# An antibody Fv against dihydrodipicolinate reductase, edit by edit

The target is dihydrodipicolinate reductase from Paracoccaceae, possibly one domain of it.

Target sequence: MKSAAIAILLLIGASGAASAQEVWNRLKGLDLNNGLVAQRLRFDDGATQSFGEDGSTRYAGDTSRRGHWKVAEDKLCAAWPPTVDWACYRVHRSGDGKRLRFTAEDGSETFATYMSR

Starting antibody Fv, heavy and light chains: VH: QVQLPESGPRLVKPSETLSLTCSVSGESITSGNYEWTWIRQHPGKGLEWIGNILSNGLAIYSPSLKTRLTISIDTSKNQFYLRLNSATAADTAVYYCARSLIVNINGPYFDAGLGVWGQGTTVTVSS VL: DIVMTQSPLSLPVTPGEPASISCRSSQSLVDPFGKSKLDWYLQKPGQSPQLLIYLASNRASGVPDRFSGSGSGTYFTLKISRVEAEDVGVYYCMQNLQYPDTFGQGTKVEIK

Modelled complex:
Amino acid sequence: MKSAAIAILLLIGASGAASAQEVWNRLKGLDLNNGLVAQRLRFDDGATQSFGEDGSTRYAGDTSRRGHWKVAEDKLCAAWPPTVDWACYRVHRSGDGKRLRFTAEDGSETFATYMSR
Amino acid sequence: QVQLPESGPRLVKPSETLSLTCSVSGESITSGNYEWTWIRQHPGKGLEWIGNILSNGLAIYSPSLKTRLTISIDTSKNQFYLRLNSATAADTAVYYCARSLIVNINGPYFDAGLGVWGQGTTVTVSS
Amino acid sequence: DIVMTQSPLSLPVTPGEPASISCRSSQSLVDPFGKSKLDWYLQKPGQSPQLLIYLASNRASGVPDRFSGSGSGTYFTLKISRVEAEDVGVYYCMQNLQYPDTFGQGTKVEIK
């Protein structure tokens, strides 16, 4: 059993479907990078995450982690030591610009809100 | 030259809050994606990591202290802070602030240890 | 928590002779890019710790060539090729792969 369980910790948030009434816009390439860099996110379960311009990421929750992130093939990819595997997600932003939706390869979704500065 | 002087009360009564300030001089606290870190050293003992904070306010705490611990940052004052509630004698220690070292070695950047340290401040928790 | 174990805990040395300190971690310290997240610090008497070696084998700025670090994964060594009187103090290894960051117990180096 490889490091898939640790990758799941990266984006553990409360499961929740976006309302059918919300507009979601895919973030790609530079827009995806700029939508994450220097931001602090709060997931629905209360955990937080930030994405450094230097490719670092920090997750603060029940178990906190240092990790690495990058944008590759228009997806957000992250790796969490001790694992060396990258897990990649499609990222959408809500129409009001306040929320993000992360979609894993298996189709599972997690949601986060940009935190106020 | 970056310097990290610690300040705060030297004597704290049991059950009260231990509060310390780290003042950053020689650079802006926002100048890099540094881990602004608190370390302590009990009398005659080794070093213990307490937690850190990023300039955007994301804080990470030692699990053993998490329920009593708050680390915060004020970028306009170029300072970060330690608050440890419900102090006991076991909290008696020298407290250090420190800044991470970030390096690029053939690829991504790494947090490569604690490159800058304050001089330390002794806090005694006693009646 | 990753436990860091240093050996020896006390190391009397003669100036001019080599010295070696080991550090073992309870888990691998290798990150996804192949770097071991292990540092060495020296705390001289009455002073704050200072970084000597980062990422297992890289000397920090201003650290003399007589200090070298080696190892990967779970076993690491700090070597001083020729000990000088100014090298006395307590040496600590530290890992920052997983929170909480943890230190070894320290190795006290002193002149015989």

All structures and outcomes here are computed, not measured: each verdict is a model's prediction of binding, drawn from its own score for the interface.

## Step 1: heavy Ile60→Tyr with light Asp31→Phe

Residues are numbered sequentially along each chain. The starting design was the current lead, and the first variant carried heavy Ile60→Tyr (CDR-H2) and light Asp31→Phe (CDR-L1). What this pair was predicted to do to binding was weaken it, by a large margin, so the lead stood. In the lead, heavy Ile60 packed against target Ala60 and Ser64, while light Asp31 hydrogen-bonded to target His68. The model did not settle on a placement for the variant, so its new contacts are unknown. One likely factor is that phenylalanine's side chain cannot form the hydrogen bond that aspartate made.

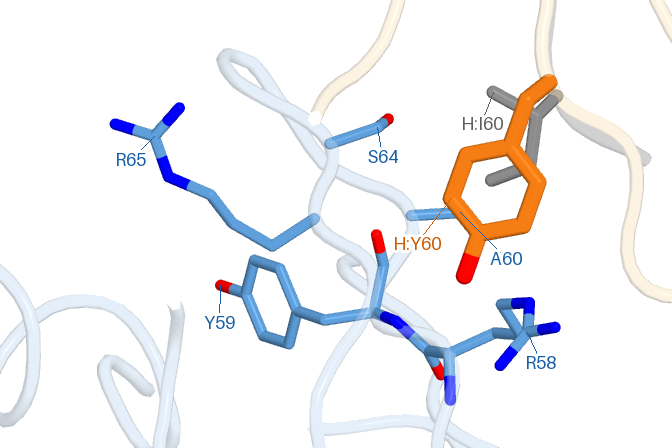
Heavy Ile60→Tyr, old side chain gray and new one orange, laid onto the earlier design's pose beside target Arg58, Tyr59, Ala60, Ser64 and Arg65 in blue. In every panel, a dashed line is a polar contact in that particular model; the text goes by what most predictions agree on, which may be fewer bonds.

## Step 2: heavy Asn52→Asp with heavy Ile60→Thr

Both edits fell in CDR-H2. For the binder in complex with the target, the Asn52→Asp and Ile60→Thr variant was predicted to be a strongly affinity-reducing change, and it was dropped. Asn52 had made only slight contact with target Arg66; Asp52 formed a salt bridge with it. Thr60, however, kept just a light touch on Ser64 where Ile60 had packed on Ala60 and Ser64. Light Asp31 also lost its hydrogen bond to His68, and light Tyr99 lost one to Arg58. Threonine's smaller, more polar side chain may have filled the site poorly, and the new salt bridge did not make up for the losses.

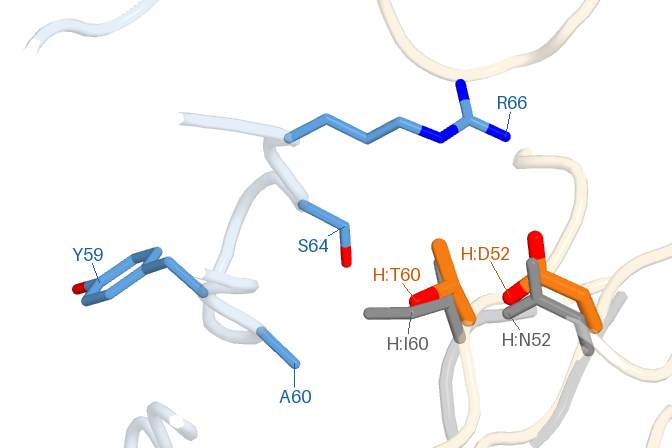
Heavy Ile60→Thr and Asn52→Asp, shown with target Tyr59, Ala60, Ser64 and Arg66.

## Step 3: heavy Glu35→Tyr with heavy Ile60→Glu

Per the model, Glu35→Tyr (CDR-H1) together with Ile60→Glu (CDR-H2) probably impaired recognition of the target, and severely; the current lead was kept. Glu35 had formed salt bridges with target Arg58 and Arg66, and Ile60 had its usual packing on Ala60 and Ser64. No reliable placement emerged for the variant. Tyrosine is uncharged, so it could not have replaced the salt bridges, which probably contributed to the drop.

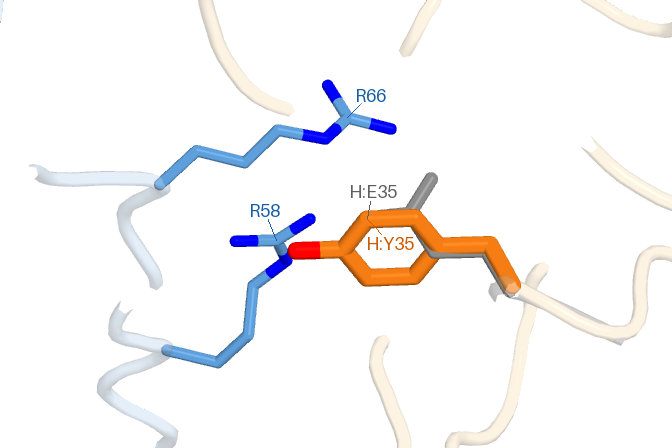
Heavy Glu35→Tyr, laid onto the earlier design's pose, with target Arg58 and Arg66.

## Step 4: light Gln98→Tyr

This edit stood alone, in CDR-L3. What Gln98→Tyr was predicted to do to binding was strengthen it, and the variant became the current lead. Gln98 had only grazed target Pro81 and Pro82, whereas Tyr98 packed firmly on Pro81. Elsewhere, heavy Glu35 now packed on Arg58 as well. The likely reason is that an aromatic ring offers a proline more nonpolar surface than glutamine's amide does.

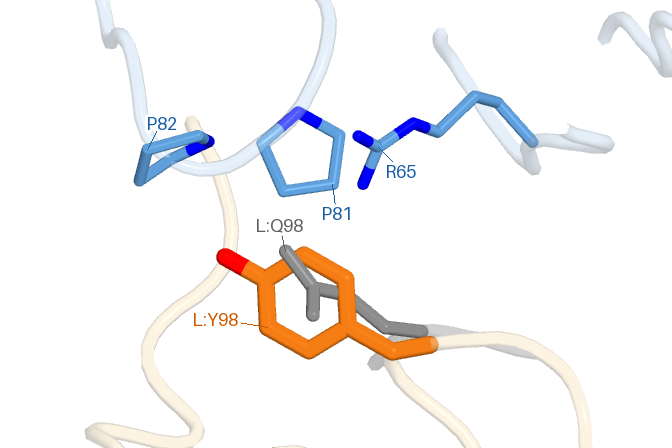
Light Gln98→Tyr, with target Arg65, Pro81 and Pro82.

## Step 5: heavy Ile102→Phe with light Pro32→Glu

For the binder in complex with the target, the variant with heavy Ile102→Phe (CDR-H3) and light Pro32→Glu (CDR-L1) was predicted to be an affinity-reducing change, and the lead stayed as it was. Phe102 packed on target Asp54, which Ile102 had scarcely met. Glu32 kept Pro32's packing on His68, Ala79, Pro81 and Val84 and added a hydrogen bond to His68. Against several gains, heavy Phe110 and light Asp31 both lost their contacts with His68, and heavy Leu58 no longer packed on Arg40. The contacts point both ways and do not clearly explain the result.

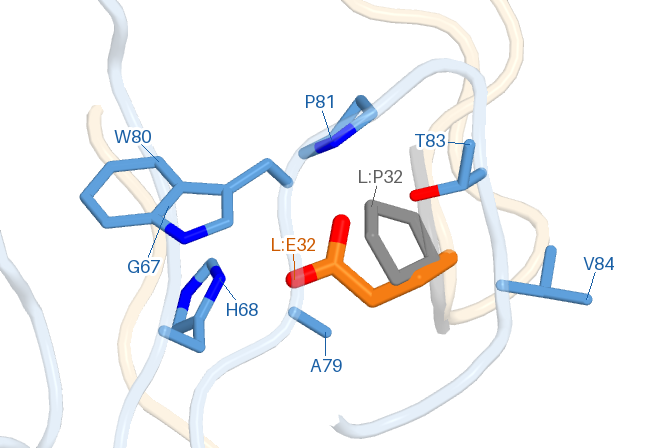
Light Pro32→Glu, with target Gly67, His68, Ala79, Trp80, Pro81, Thr83 and Val84.

## Step 6: heavy Gly57→Ser with light Pro32→Ala

Per the model, heavy Gly57→Ser (CDR-H2) with light Pro32→Ala (CDR-L1) probably impaired recognition of the target, so neither edit was carried forward. Ser57 kept the backbone hydrogen bond to target Arg40 that Gly57 had made. Ala32 made only faint contact with Ala79, Pro81, Thr83 and Val84, where Pro32 had packed well. Contacts to His68 from heavy Phe110 and light Asp31 were lost too. Alanine's small side chain probably covers too little of this nonpolar patch, although the two edits were not tested apart.

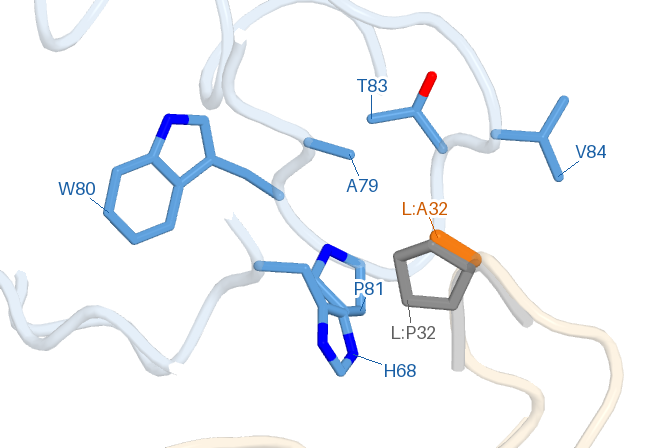
Light Pro32→Ala, with target His68, Ala79, Trp80, Pro81, Thr83 and Val84.

## Step 7: heavy Asn56→Ile with heavy Asp111→Gly

What Asn56→Ile (CDR-H2) and Asp111→Gly (CDR-H3) were jointly predicted to do to binding was weaken it, by a large margin. The lead was unchanged. Asn56 had made a backbone hydrogen bond to target Arg40; Ile56 packed on Arg40 instead. Asp111 had formed a salt bridge with Arg58, and Gly111 made no steady contact. Losing that negative charge beside an arginine probably hurt, but the share due to each edit is unknown.

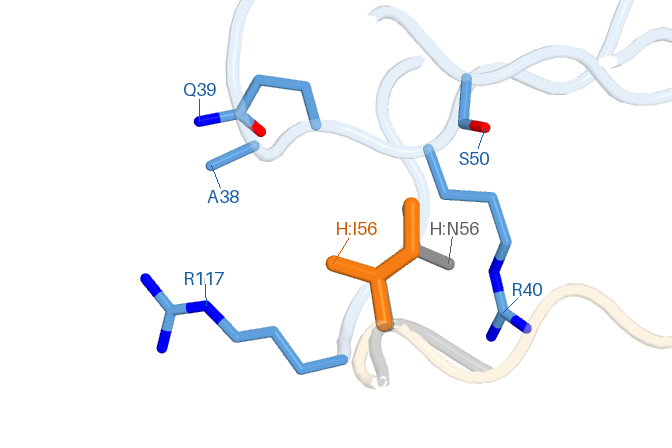
Heavy Asn56→Ile, with target Ala38, Gln39, Arg40, Ser50 and Arg117.

## Step 8: light Tyr99→Leu

For the binder in complex with the target, the Tyr99→Leu variant, a single edit in CDR-L3, was predicted to be a strongly affinity-reducing change, and it was set aside. Tyr99 had packed on target Ser64, Arg65 and Arg66 and hydrogen-bonded to Arg66. The model found no dependable placement for Leu99. Leucine has neither an aromatic ring nor a hydroxyl, so it probably could not replace both kinds of contact.

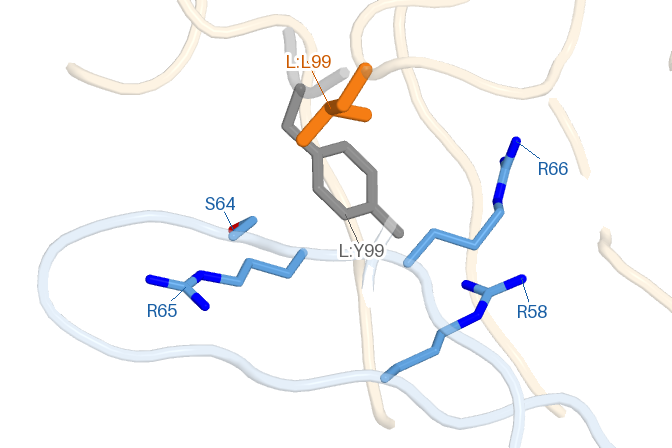
Light Tyr99→Leu, with target Arg58, Ser64, Arg65 and Arg66.

## Step 9: heavy Asp111→Tyr with light Asp31→Glu

Per the model, heavy Asp111→Tyr (CDR-H3) and light Asp31→Glu (CDR-L1) together probably impaired recognition of the target, again heavily, and the current lead remained. The edits replaced the residues behind a salt bridge to target Arg58 and a hydrogen bond to His68, respectively. The variant's own contacts could not be read with confidence. Tyrosine's lack of charge probably mattered at 111; Glu31 kept the charge, so its part is unclear.

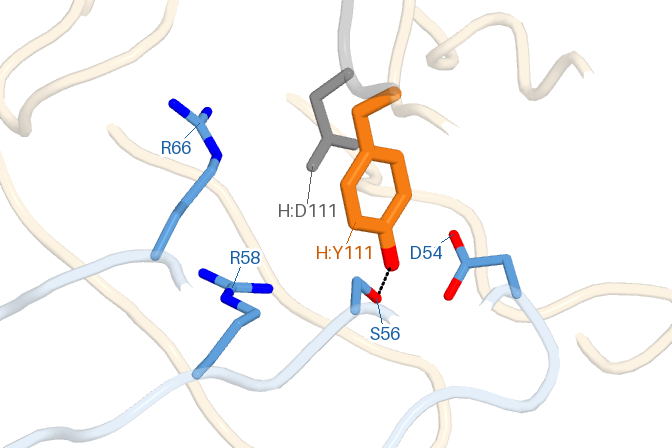
Heavy Asp111→Tyr, with target Asp54, Ser56, Arg58 and Arg66.

## Step 10: heavy Asn33→His with heavy Glu35→Gln

Both edits lay in CDR-H1. What they were predicted to do to binding was weaken it, by a large margin, and the lead was kept. Asn33 had hydrogen-bonded to target Ser56, while Glu35 had packed on Arg58 and formed salt bridges with Arg58 and Arg66. No trustworthy placement was available for the pair. Glutamine is close to glutamate in size but neutral, so lost charge is a likely contributor.

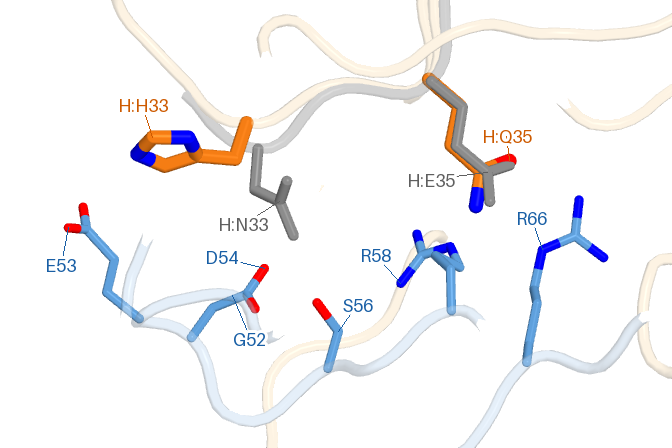
Heavy Asn33→His and Glu35→Gln, laid onto the earlier design's pose, with target Gly52, Glu53, Asp54, Ser56, Arg58 and Arg66.

## Step 11: heavy Leu58→Phe with heavy Asn104→Ser

For the binder in complex with the target, the variant with Leu58→Phe (CDR-H2) and Asn104→Ser (CDR-H3) was predicted to be an affinity-enhancing change, and both edits entered the current lead. Leu58 had packed on target Arg40, Thr48, Gln49, Ser50, Arg58 and Ala60; Phe58 held all of these and added Tyr59. Residue 104 had no steady target contact before or after. Heavy Asn33 and Asn56 gained contacts as well. Phenylalanine's larger nonpolar surface is a plausible cause, though Ser104 was never tested separately.

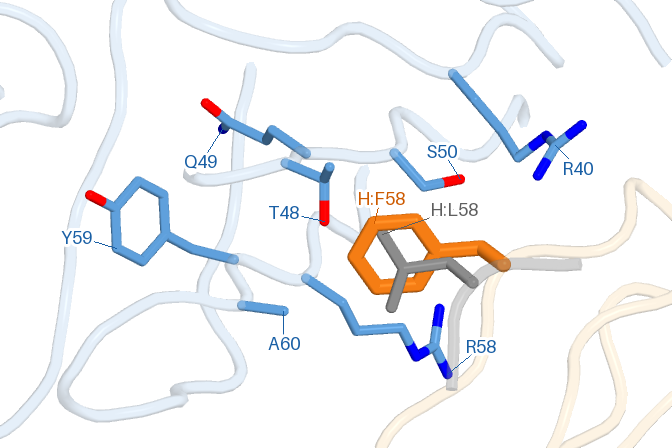
Heavy Leu58→Phe, with target Arg40, Thr48, Gln49, Ser50, Arg58, Tyr59 and Ala60.

## Step 12: heavy Ile60→Leu with light Asp31→Leu

Per the model, heavy Ile60→Leu (CDR-H2) with light Asp31→Leu (CDR-L1) probably impaired recognition of the target, by a wide margin, and neither was kept. Ile60 had packed on target Ala60 and Ser64, and Asp31 had hydrogen-bonded to His68. The variant's placement was too uncertain to interpret. Leucine matches isoleucine in size and polarity, but at 31 its side chain cannot hydrogen-bond, which may account for part of the loss.

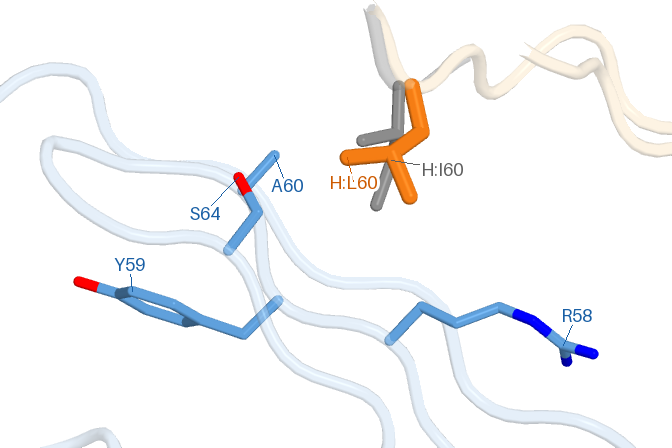
Heavy Ile60→Leu, laid onto the earlier design's pose, with target Arg58, Tyr59, Ala60 and Ser64.

## Step 13: light Pro32→Ile with light Phe33→Tyr

These neighbors sit in CDR-L1. What the pair was predicted to do to binding was strengthen it, and both edits joined the current lead. Pro32 had packed on target His68, Ala79, Trp80 and Pro81; Ile32 gave up Trp80 but reached Val84 and Trp86. Tyr33 stayed on His68 and lost Phe33's contact with Trp86. Light Tyr98 gained packing on Pro82, while heavy Phe110 lost its packing on His68. Isoleucine's bulky nonpolar side chain probably suits this patch, but the pair was not separated.

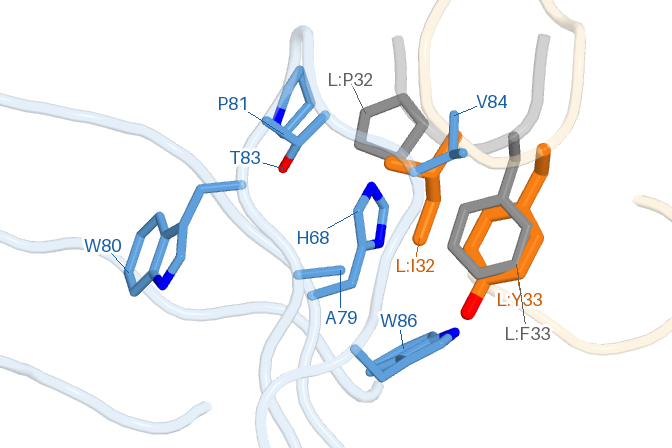
Light Pro32→Ile and Phe33→Tyr, with target His68, Ala79, Trp80, Pro81, Thr83, Val84 and Trp86.

## Step 14: heavy Asn52→Asp with heavy Phe58→Arg

For the binder in complex with the target, the variant with Asn52→Asp and Phe58→Arg, both in CDR-H2, was predicted to be a strongly affinity-reducing change, and it was not adopted. Phe58 had packed on seven target residues, Arg40 and Arg58 among them, while Asn52 barely met Arg66. The model gave no firm placement for the variant. A positive charge brought near two arginines was probably unwelcome.

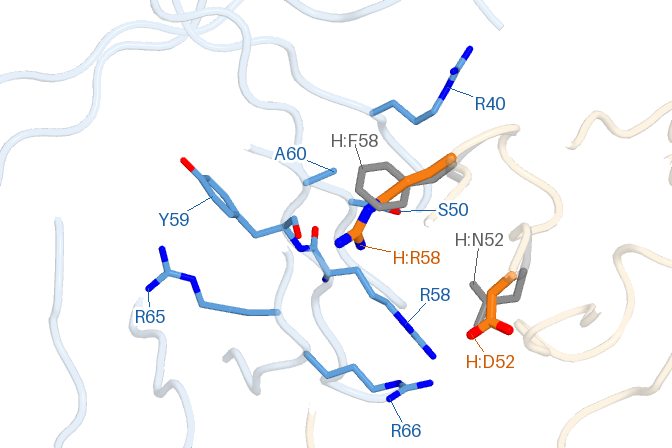
Heavy Asn52→Asp and Phe58→Arg, laid onto the earlier design's pose, with target Arg40, Ser50, Arg58, Tyr59, Ala60, Arg65 and Arg66.

## The final design

The lead after step 13 was the overall best, predicted to bind far better than the starting design. It carries heavy Leu58→Phe and Asn104→Ser, and light Pro32→Ile, Phe33→Tyr and Gln98→Tyr.

Final heavy and light chains: VH: QVQLPESGPRLVKPSETLSLTCSVSGESITSGNYEWTWIRQHPGKGLEWIGNILSNGFAIYSPSLKTRLTISIDTSKNQFYLRLNSATAADTAVYYCARSLIVSINGPYFDAGLGVWGQGTTVTVSS VL: DIVMTQSPLSLPVTPGEPASISCRSSQSLVDIYGKSKLDWYLQKPGQSPQLLIYLASNRASGVPDRFSGSGSGTYFTLKISRVEAEDVGVYYCMQNLYYPDTFGQGTKVEIK

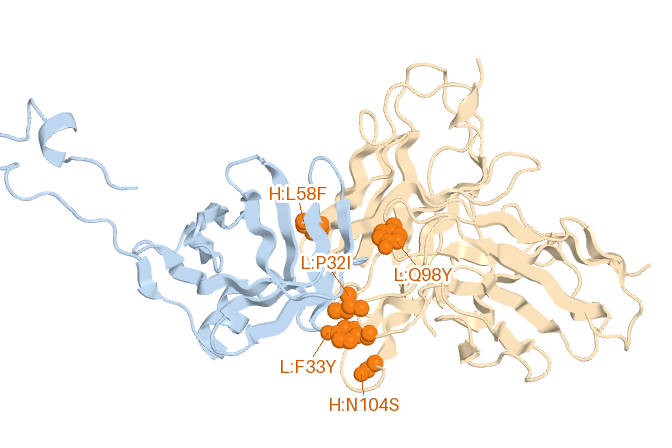
The whole final complex, target pale blue and binder pale orange, with the side chains that differ from the start as orange spheres.

## What this target wants from a binder

The predictions favor negative charge facing the target's arginines. Heavy Glu35 and Asp111 and light Asp101 form salt bridges there, and every variant that replaced Glu35 or Asp111 fell far behind, though always with a second edit present. More acid is not automatically better: both variants with heavy Asp52 did badly, also in company.

They also favor broad nonpolar or aromatic side chains at three positions: heavy 58, where phenylalanine did well and arginine did not; light 32, where isoleucine did well but alanine and glutamate did not; and light 98, where tyrosine alone brought the gain. Only the last is a clean, single-edit result. Light Tyr99 is best left alone, since leucine by itself was costly.

Heavy Ile60 is worth keeping: tyrosine, threonine, glutamate and leucine all accompanied large losses, each alongside another edit. Light Asp31 calls for similar caution, but its evidence is equally mixed, and its hydrogen bond to His68 is not among the final design's predicted contacts.